# Edits to a 90-residue minibinder against a DinB superfamily protein

Target, a DinB superfamily protein from Chitinophagaceae (possibly one domain of it): MKPDVFTTILVRDLNKLKAELNAYFNESSIWQVLPGTTNSAGNLALHLVGNLNHYIGHVLGKSGYQRQRDKEFSLKDVPRKEIILAIDYTADLVKRVMDELSEADLEQPFPEKYGDEIVLTGYFLVHLCSHAAYHIGQVNYHRRLLHYIPA

Starting design: SKNMTAEELIKQIKEIIAFIAEKTAKGEISEFLARQAGYFGKNLIKRIKAAGEVTPEIRELARVFKRELRKAAKKMKNKKVARELLRLVK

Predicted structure:
């Protein structure tokens, strides 16, 4: 498996996240927490940015990024344009780091545990793709529900 | 994926510098935005320096980027974020 497959998937999905955020009729709706849920779409987007900057940027790319996971879920009303720019910066990071990886690097243990287990870097990257798609699905539904039931 | 040319990298760092400077001057630079732009700009400078000869233009762009990020750091109420930004410009 070549590392550029992860670039293809993650950049495509990050572009989808941008499209979802831009599709909100009211920017403030991005920050609403729907009944029966715990997170706004805004916080999910910040979380994906922080998650990818940590694992791809800091762990694999040695970027020096210092994750503030609590802030991913506690910040409010970050301007949509700032989130869009951060997603673009994250997509560039993904491209750069994947270009620097070899197929052999994917067969090495990932430096941080996945749950209670050490997994290969390639496996962990599949998890990151799955995790991003999962949260982008949540954003899509959050938007659709708000558009059906106006704020 | 293709590596960016030095010309493309220089264009991007100029855009980031202008963006940070504008937002800082308007008082519109959030801790979130400053962190994201800071890491991106540092990465661009690193890539420019790795791509070939470090010209006086490239050294000046790096100097200006660091200056604008320091200005943004001074506007941060969160001391942890301010320290993080200052670390990026060392």
């Amino acid at each position: 498996m070549k590392p550029d497959v992860f670039t293809t998937i993650l950049v495509r999905d990050l572009n989808k996240l941008k499209a979802e955020l831009n599709a909100y009729f009211n920017e403030s709706s991005i920050w609403q927490v729907l009944p029966g849920t715990t997170n706004s779409a805004g916080n999910l987007a910040l979380h994906l940015v922080g998650n990818l900057n940590h694992y791809i940027g800091h762990v694999l790319g040695k970027s020096g990024y210092q994750r503030q996971r609590d802030k991913e879920f506690s910040l409010k009303d970050v301007p949509r344009k700032e989130i869009i720019l951060a997603i673009d910066y994250t997509a560039d990071l993904v491209k750069r780091v994947m270009d620097e990886l070899s197929e052999a690097d994917l067969e090495q243990p990932f430096p941080e545990k996945y749950g209670d287990e050490i997994v290969l870097t390639g496996y962990f990257l599949v998890h990151l793709c799955s995790h991003a798609a999962y949260h982008i699905g949540q954003v899509n539904y959050h938007r659709r529900l708000l558009h059906y039931i106006p704020a | 994926s293709k590596n960016m040319t030095a010309e493309e990298l220089i264009k991007q760092i100029k855009e980031i510098i202008a963006f940070i400077a504008e937002k800082t001057a308007k008082g519109e630079i959030s801790e979130f935005l400053a962190r994201q732009a800071g890491y991106f700009g540092k990465n661009l400078i690193k890539r420019i320096k790795a791509a070939g000869e470090v010209t006086p233009e490239i050294r000046e762009l790096a100097r200006v980027f660091k200056r604008e990020l320091r200005k943004a750091a001074k506007k941060m109420k969160n001391k942890k974020v301010a320290r993080e930004l200052l670390r990026l410009v060392k």

The site on the target combines helix surfaces with the loop around Ser63 to Gln68. Leu46, Val49, Leu75, Val78, Leu85 and Ala86 offer greasy surface, with Tyr89 beside them. Charged residues surround this: Lys71, Lys81 and Glu82 on one side, Asp92 and Arg96 on another.

The starting binder covers the site mostly with its second helix. Binder Phe32 sits against target Leu46, Val78, Glu82 and Ala86, while binder Phe40 meets target Tyr89 and Asp92. Binder Arg35 and Tyr39 reach the loop, and binder Arg47 forms a salt bridge with target Asp92. From the first helix, binder Ile16 and Phe19 touch target Tyr89 and Leu85.

Structures and binding changes alike are computed, the latter by a model that scores predicted interfaces; nothing here has been measured. Each round is compared with the reference, the best design up to that point.

1. Round 1 makes one edit in the second helix, arginine 47 to lysine. The modelled interaction gets much weaker, and the reference stays as it was. In the reference, binder Arg47 pairs with target Asp92 and lies against target Arg96. The model finds no reliable placement for the variant, so there are no new contacts to compare. Lysine keeps the positive charge, so charge alone is probably not enough here.

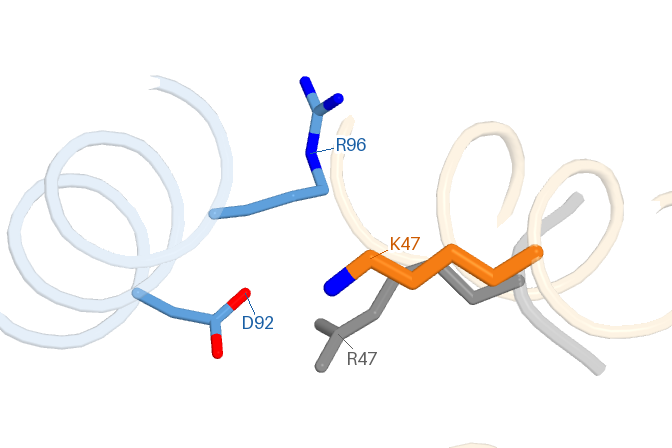
Arginine 47 to lysine on the binder, old side chain in gray and new in orange, near target Asp92 and Arg96 in blue. The close-ups each come from a single predicted structure, whose polar contacts are dashed; a bond that most other predictions lack is treated as absent in the text.

2. Round 2 combines three edits in the second helix: glutamine 36 to glutamate, alanine 37 to asparagine and lysine 46 to arginine. The result is a much poorer predicted binder, and none of the three is kept. Binder Gln36 had rested on target Ala86 and Tyr89, Ala37 had only grazed Tyr89, and Lys46 had no steady partner. The variant's pose is too uncertain to read. The added charge at 36 or the larger polar group at 37 may be at fault, but the round cannot separate them.

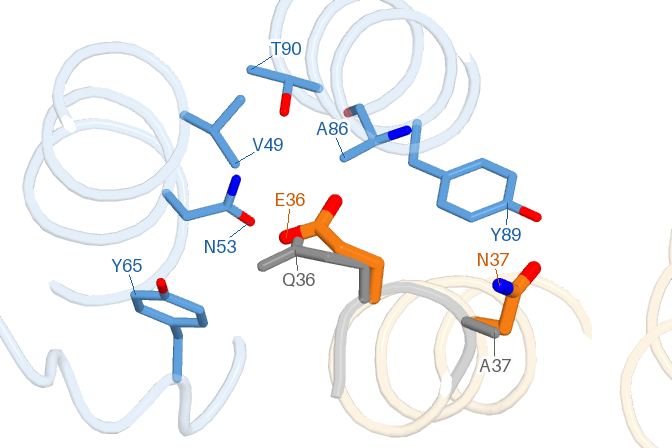
Glutamine 36 to glutamate and alanine 37 to asparagine on the binder, near target Ala86 and Tyr89.

3. Round 3 changes phenylalanine 32 to isoleucine, in the second helix. Predicted binding is greatly reduced, so the phenylalanine stays. Its ring had covered target Leu46, Val78, Glu82 and Ala86, and no dependable pose emerges for the replacement. Isoleucine is also greasy but smaller and not aromatic, which suggests that this pocket needs the ring's size or flat shape.

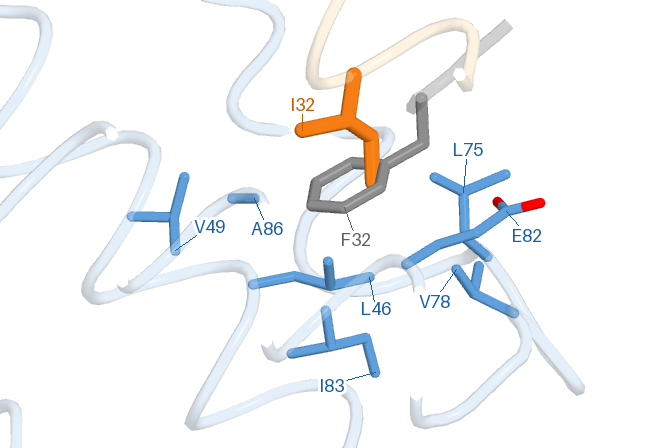
Phenylalanine 32 to isoleucine on the binder, among target Leu46, Val78, Glu82 and Ala86.

4. Round 4 joins tyrosine 39 to serine and asparagine 43 to proline, both in the second helix, with lysine 80 to glutamine in the fourth. The combination is a much poorer predicted binder, and the reference is unchanged. The binder shifts on the target. Ser39 gains hydrogen bonds to target Gln66 and Gln68 and still touches Tyr65, while Pro43 now meets Gly64 and Gln66. Elsewhere, Ile16 loses target Tyr89, Gln36 loses Ala86, and Arg35 gives up its bond to the Gln66 backbone and comes near Lys71, a like charge. The small serine may fail to hold the original pose, though proline, which disrupts helices, is an equally plausible cause.

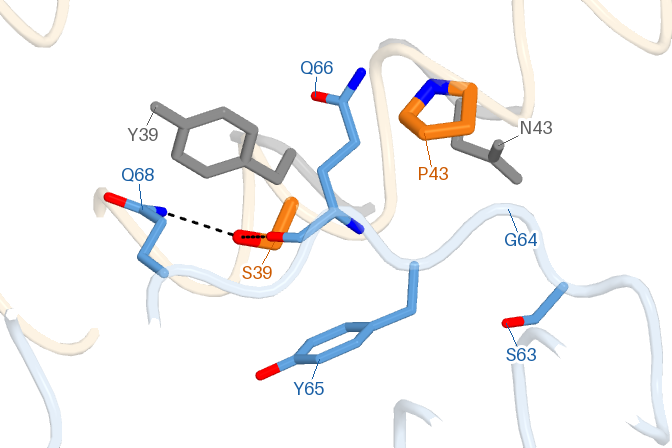
Tyrosine 39 to serine and asparagine 43 to proline on the binder, beside target loop residues Gly64, Tyr65, Gln66 and Gln68.

5. Round 5 tests phenylalanine 40 to tryptophan, in the second helix. It is a poorer predicted binder, and the reference keeps its phenylalanine. Trp40 still touches target Tyr89 but exchanges Asp92 for Leu85. Binder Phe32 gains target Ile83, while Ile16 loses Tyr89 and Lys46 comes close to Arg96, a like charge. Tryptophan is bulkier, and making room for it may disturb the neighbouring contacts.

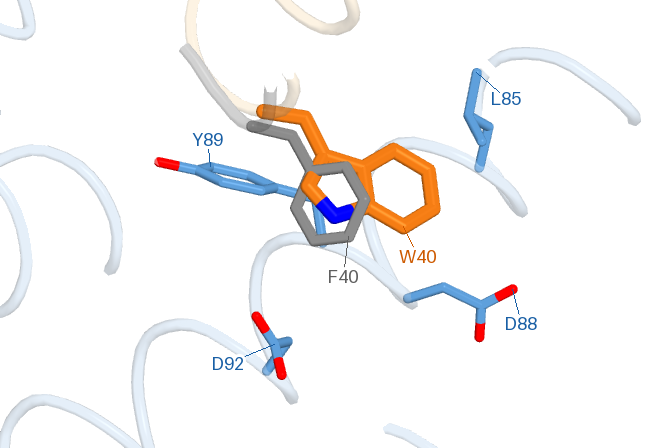
Phenylalanine 40 to tryptophan on the binder, near target Leu85, Tyr89 and Asp92.

6. Round 6 makes three edits: isoleucine 16 to valine in the first helix, glutamate 31 to aspartate in the second, and asparagine 78 to aspartate in a loop. Predicted binding is improved, and all three carry forward into a new reference. Val16 touches target Tyr89 more lightly than isoleucine did, and Asp31 loses the faint contacts Glu31 had with Gln68, Lys71 and Leu75. Asp78, however, forms a salt bridge with target Lys71, where asparagine had only brushed it. That new charge pairing is a likely contributor, but the round does not isolate it.

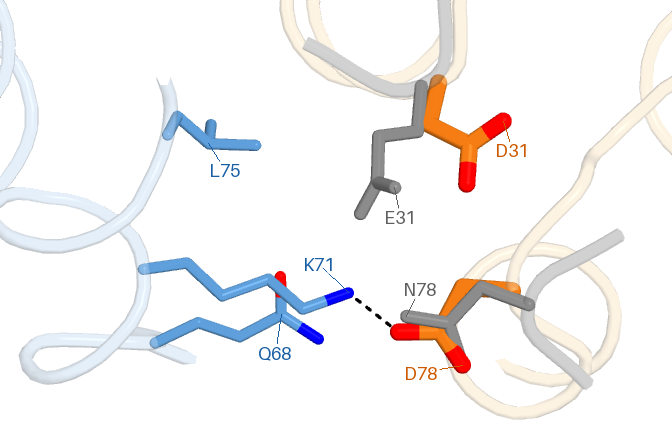
Asparagine 78 to aspartate and glutamate 31 to aspartate on the binder, around target Lys71.

7. Round 7 replaces tyrosine 39 with methionine in the second helix. The modelled interaction becomes much weaker, and Tyr39 remains. In the reference it hydrogen-bonds to the backbone of target Gly64 and lies against Gly64 and Tyr65. The model cannot place the methionine version with confidence. Methionine is greasy but has no hydroxyl and no ring, so it cannot replace the tyrosine's mix of polar and aromatic contact.

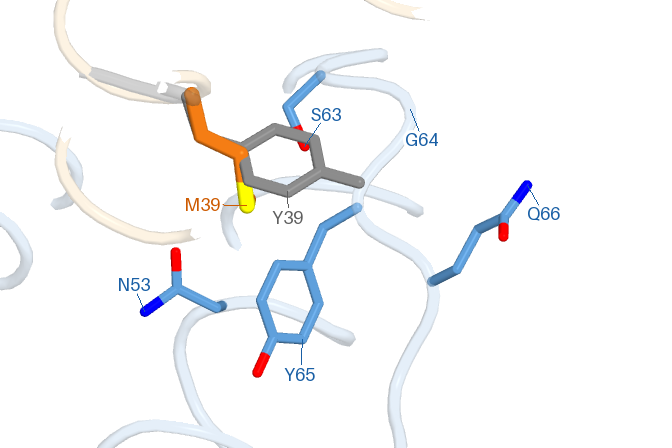
Tyrosine 39 to methionine on the binder, facing target Gly64 and Tyr65.

8. Round 8 brings together arginine 35 to lysine in the second helix, aspartate 78 to serine in the loop, and glutamate 84 to asparagine in the fourth helix. Predicted binding falls sharply, and all three edits are dropped. Binder Arg35 and Glu84 had both hydrogen-bonded to the backbone of target Gln66, and Asp78 had paired with Lys71. No trustworthy pose shows what replaced these contacts. Serine cannot keep the charge pairing at 78, but the share of each edit in the loss is unknown.

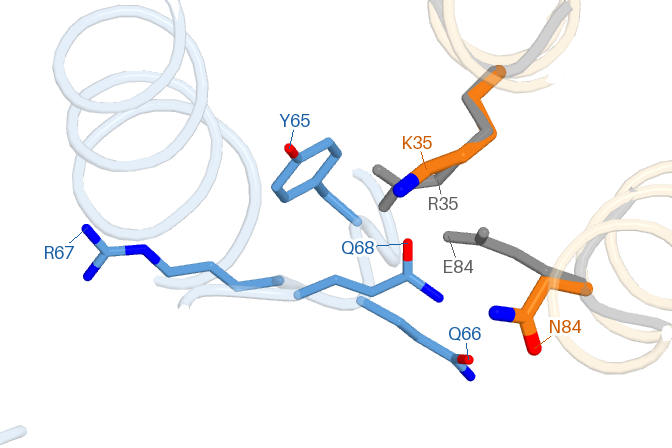
Arginine 35 to lysine and glutamate 84 to asparagine on the binder, near target Tyr65 and Gln66.

9. Round 9 pairs phenylalanine 32 to asparagine and arginine 35 to phenylalanine, in the second helix, with valine 81 to isoleucine in the fourth. This is a much poorer predicted binder, and the reference holds. Phe32 had filled the greasy pocket, Arg35 had bonded to the target's Gln66 backbone and lain on Tyr65, and Val81 had only grazed Gln68. The variant has no dependable pose. A polar group at 32 and a greasy one at 35 both run against the reference contacts, and either could contribute.

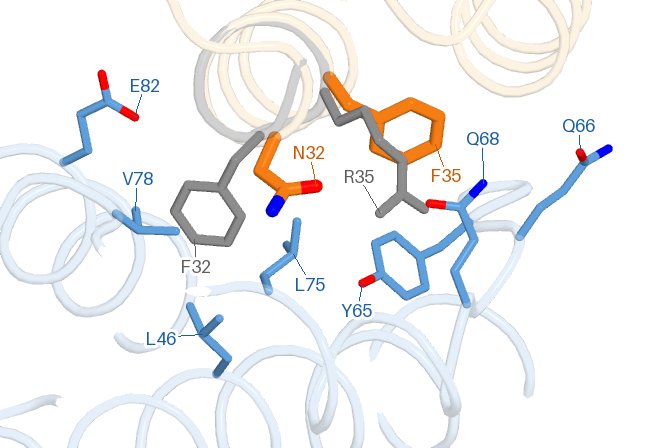
Phenylalanine 32 to asparagine and arginine 35 to phenylalanine on the binder, across target Leu46, Tyr65, Gln66 and Val78.

10. Round 10 changes phenylalanine 32 to lysine. The modelled interaction gets much weaker, and the edit is not kept. The phenylalanine had been in contact with target Leu46, Val78, Glu82 and Ala86; the model settles on no clear arrangement for its replacement. Target Glu82 could in principle attract a lysine, but a charged chain is a poor match for the greasy residues around it.

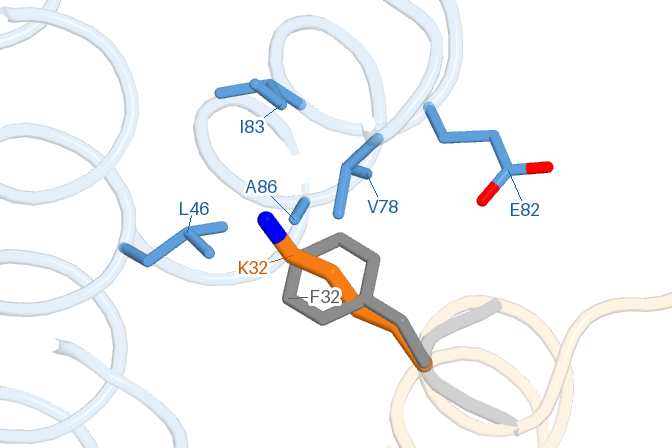
Phenylalanine 32 to lysine on the binder, among target Leu46, Val78, Glu82 and Ala86.

11. Round 11 changes phenylalanine 19 to tyrosine, in the first helix. It is a better predicted binder and becomes the reference. Tyr19 stays against target Leu85, as phenylalanine did, with no new polar contact of its own. Nearby, binder Phe32 gains target Val49 and Leu33 gains Leu85. These extra greasy contacts may account for the improvement, though how the edit brings them about is unclear.

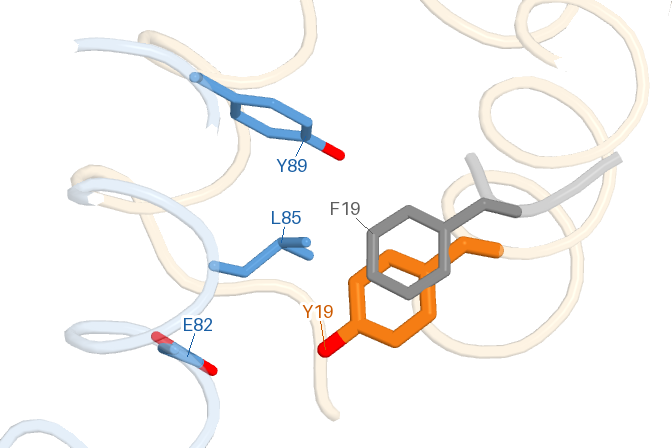
Phenylalanine 19 to tyrosine on the binder, near target Glu82, Leu85 and Tyr89.

12. Round 12 returns aspartate 31 to glutamate, in the second helix. Predicted binding is improved again, and Glu31 joins the reference. Aspartate had no steady partner on the target, whereas glutamate forms a salt bridge with target Lys71. Binder Tyr19 also gains contact with Lys81 and Glu82, including a hydrogen bond to Glu82. In exchange, Asp78 loses its hydrogen bond to target Gln68 and Arg87 loses one to Gln66. Glutamate's longer side chain probably helps it reach the lysine.

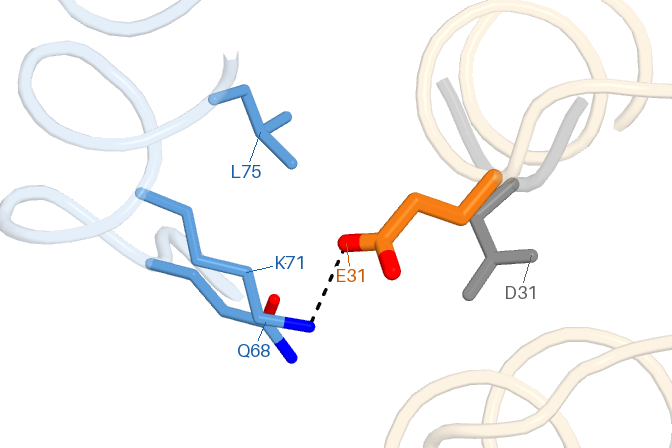
Aspartate 31 to glutamate on the binder, close to target Lys71.

13. Round 13 tries phenylalanine 40 to tryptophan again, now on the improved reference. The modelled interaction is much weaker, and Phe40 stays. Trp40 keeps both of the phenylalanine's partners, target Tyr89 and Asp92, and binder Tyr39 even gains a hydrogen bond to the backbone of Gln66. The listed contacts therefore do not explain the drop. Tryptophan's extra bulk remains a possible cause.

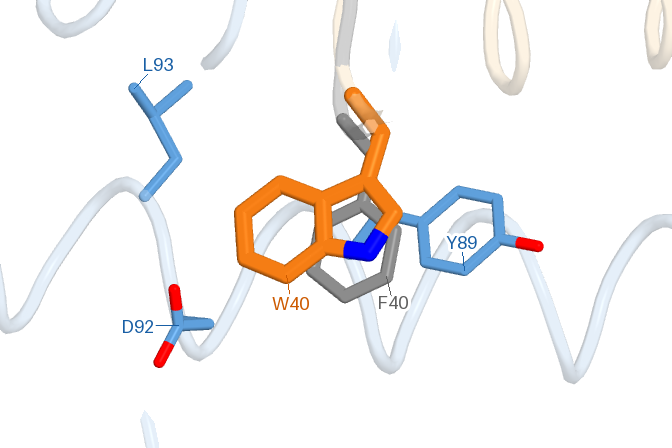
Phenylalanine 40 to tryptophan on the binder in the later reference, near target Tyr89 and Asp92.

14. Round 14 changes asparagine 43 to isoleucine, in the second helix. Predicted binding is strongly reduced, and the asparagine is retained. It had hydrogen-bonded to target Arg96, while Ile43 only skims Ser63 and Leu93. Binder Gln36, Tyr39 and Arg87 gain hydrogen bonds to target Tyr65, the Gln66 backbone and Gln66, but Tyr19 loses its bond to Glu82 and Glu84 its contact with Gln66. A greasy side chain cannot replace the polar contact with Arg96, which may outweigh the gains.

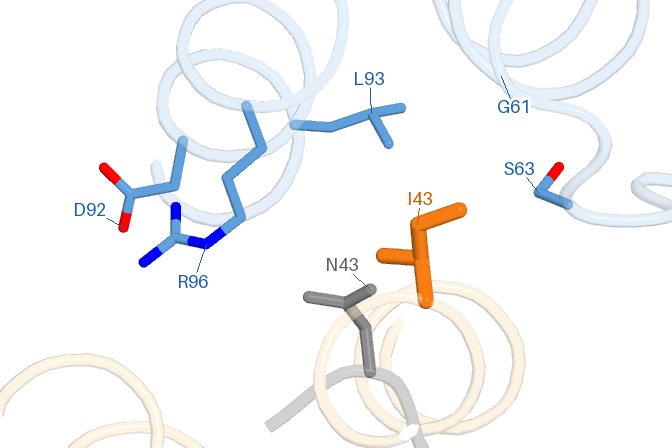
Asparagine 43 to isoleucine on the binder, near target Ser63, Leu93 and Arg96.

15. Round 15 changes serine 1 to glutamine, at the loose start of the chain. Predicted binding is essentially unchanged, and the reference keeps serine. Either residue makes only slight contact with target Lys95, so this position seems to have little influence.

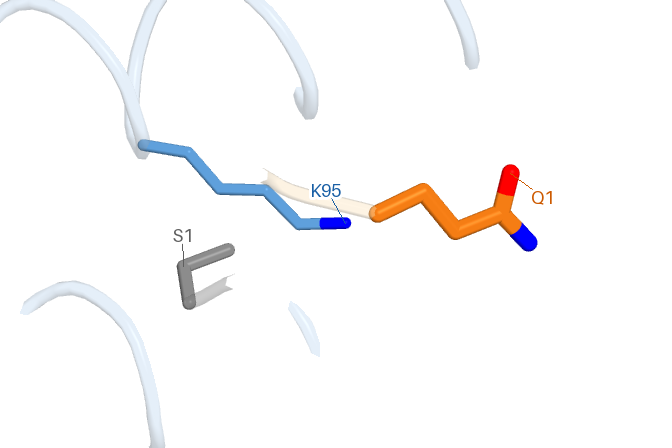
Serine 1 to glutamine on the binder, near target Lys95.

16. Round 16 changes alanine 37 to valine, in the second helix. The result is a much poorer predicted binder, and the edit is left out. Val37 lightly touches target Leu85 as well as Tyr89, the alanine's only neighbour. Binder Phe32 gains Glu82, but Tyr19 loses its contacts with Lys81 and Glu82. The added bulk may push the first helix out of its favoured position.

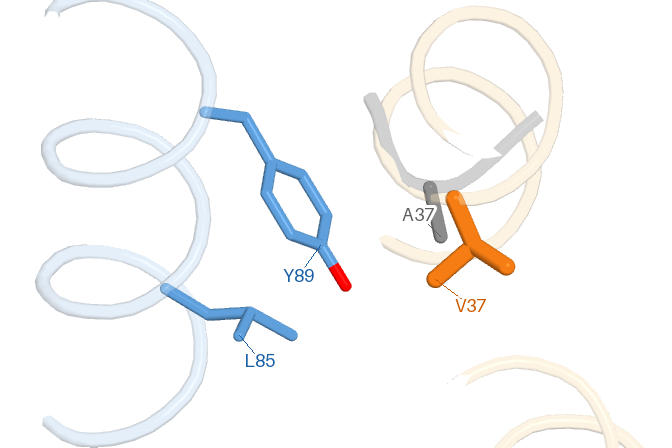
Alanine 37 to valine on the binder, near target Leu85 and Tyr89.

The overall best is the design reached in round 12. It differs from the start by valine 16, tyrosine 19 and aspartate 78, and is predicted to bind much more strongly.

Final design: SKNMTAEELIKQIKEVIAYIAEKTAKGEISEFLARQAGYFGKNLIKRIKAAGEVTPEIRELARVFKRELRKAAKKMKDKKVARELLRLVK

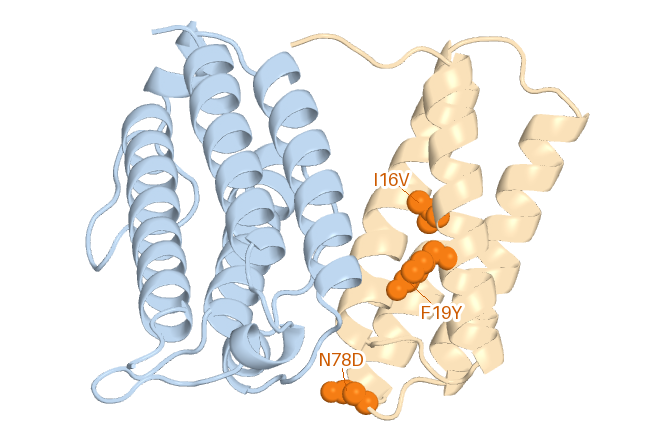
The whole final complex, target in pale blue and binder in pale orange, with the side chains that differ from the start as orange spheres.

## What this target wants from a binder

The predictions favor a second helix with an aromatic centre and polar or charged residues around it. Position 32 needs phenylalanine against target Leu46, Val49, Val78 and Ala86: isoleucine and lysine each failed alone, and asparagine failed as part of a group. Position 40 also favors phenylalanine, since the larger tryptophan lost in two references. Position 37 should stay small, as valine alone was costly.

Toward the loop, tyrosine 39 suits Gly64 and Tyr65, and methionine did not replace it. Arginine 35 and glutamate 84 both bond to the Gln66 backbone and look worth keeping, although they were changed only alongside other residues. At the far end, arginine 47 pairs with Asp92 better than lysine is predicted to, and asparagine 43 suits Arg96 better than isoleucine.

Target Lys71 favors acidic partners. Glutamate is better than aspartate at position 31, while the case for aspartate 78 rests on grouped edits. Tyrosine is preferred to phenylalanine at 19, beside Leu85 and Glu82. The value of valine 16 was never isolated, and position 1 appears free to vary.

The main things to avoid are polar or charged groups in the pocket at 32, extra bulk at 37 and 40, and greasy replacements where the binder meets the loop or Arg96.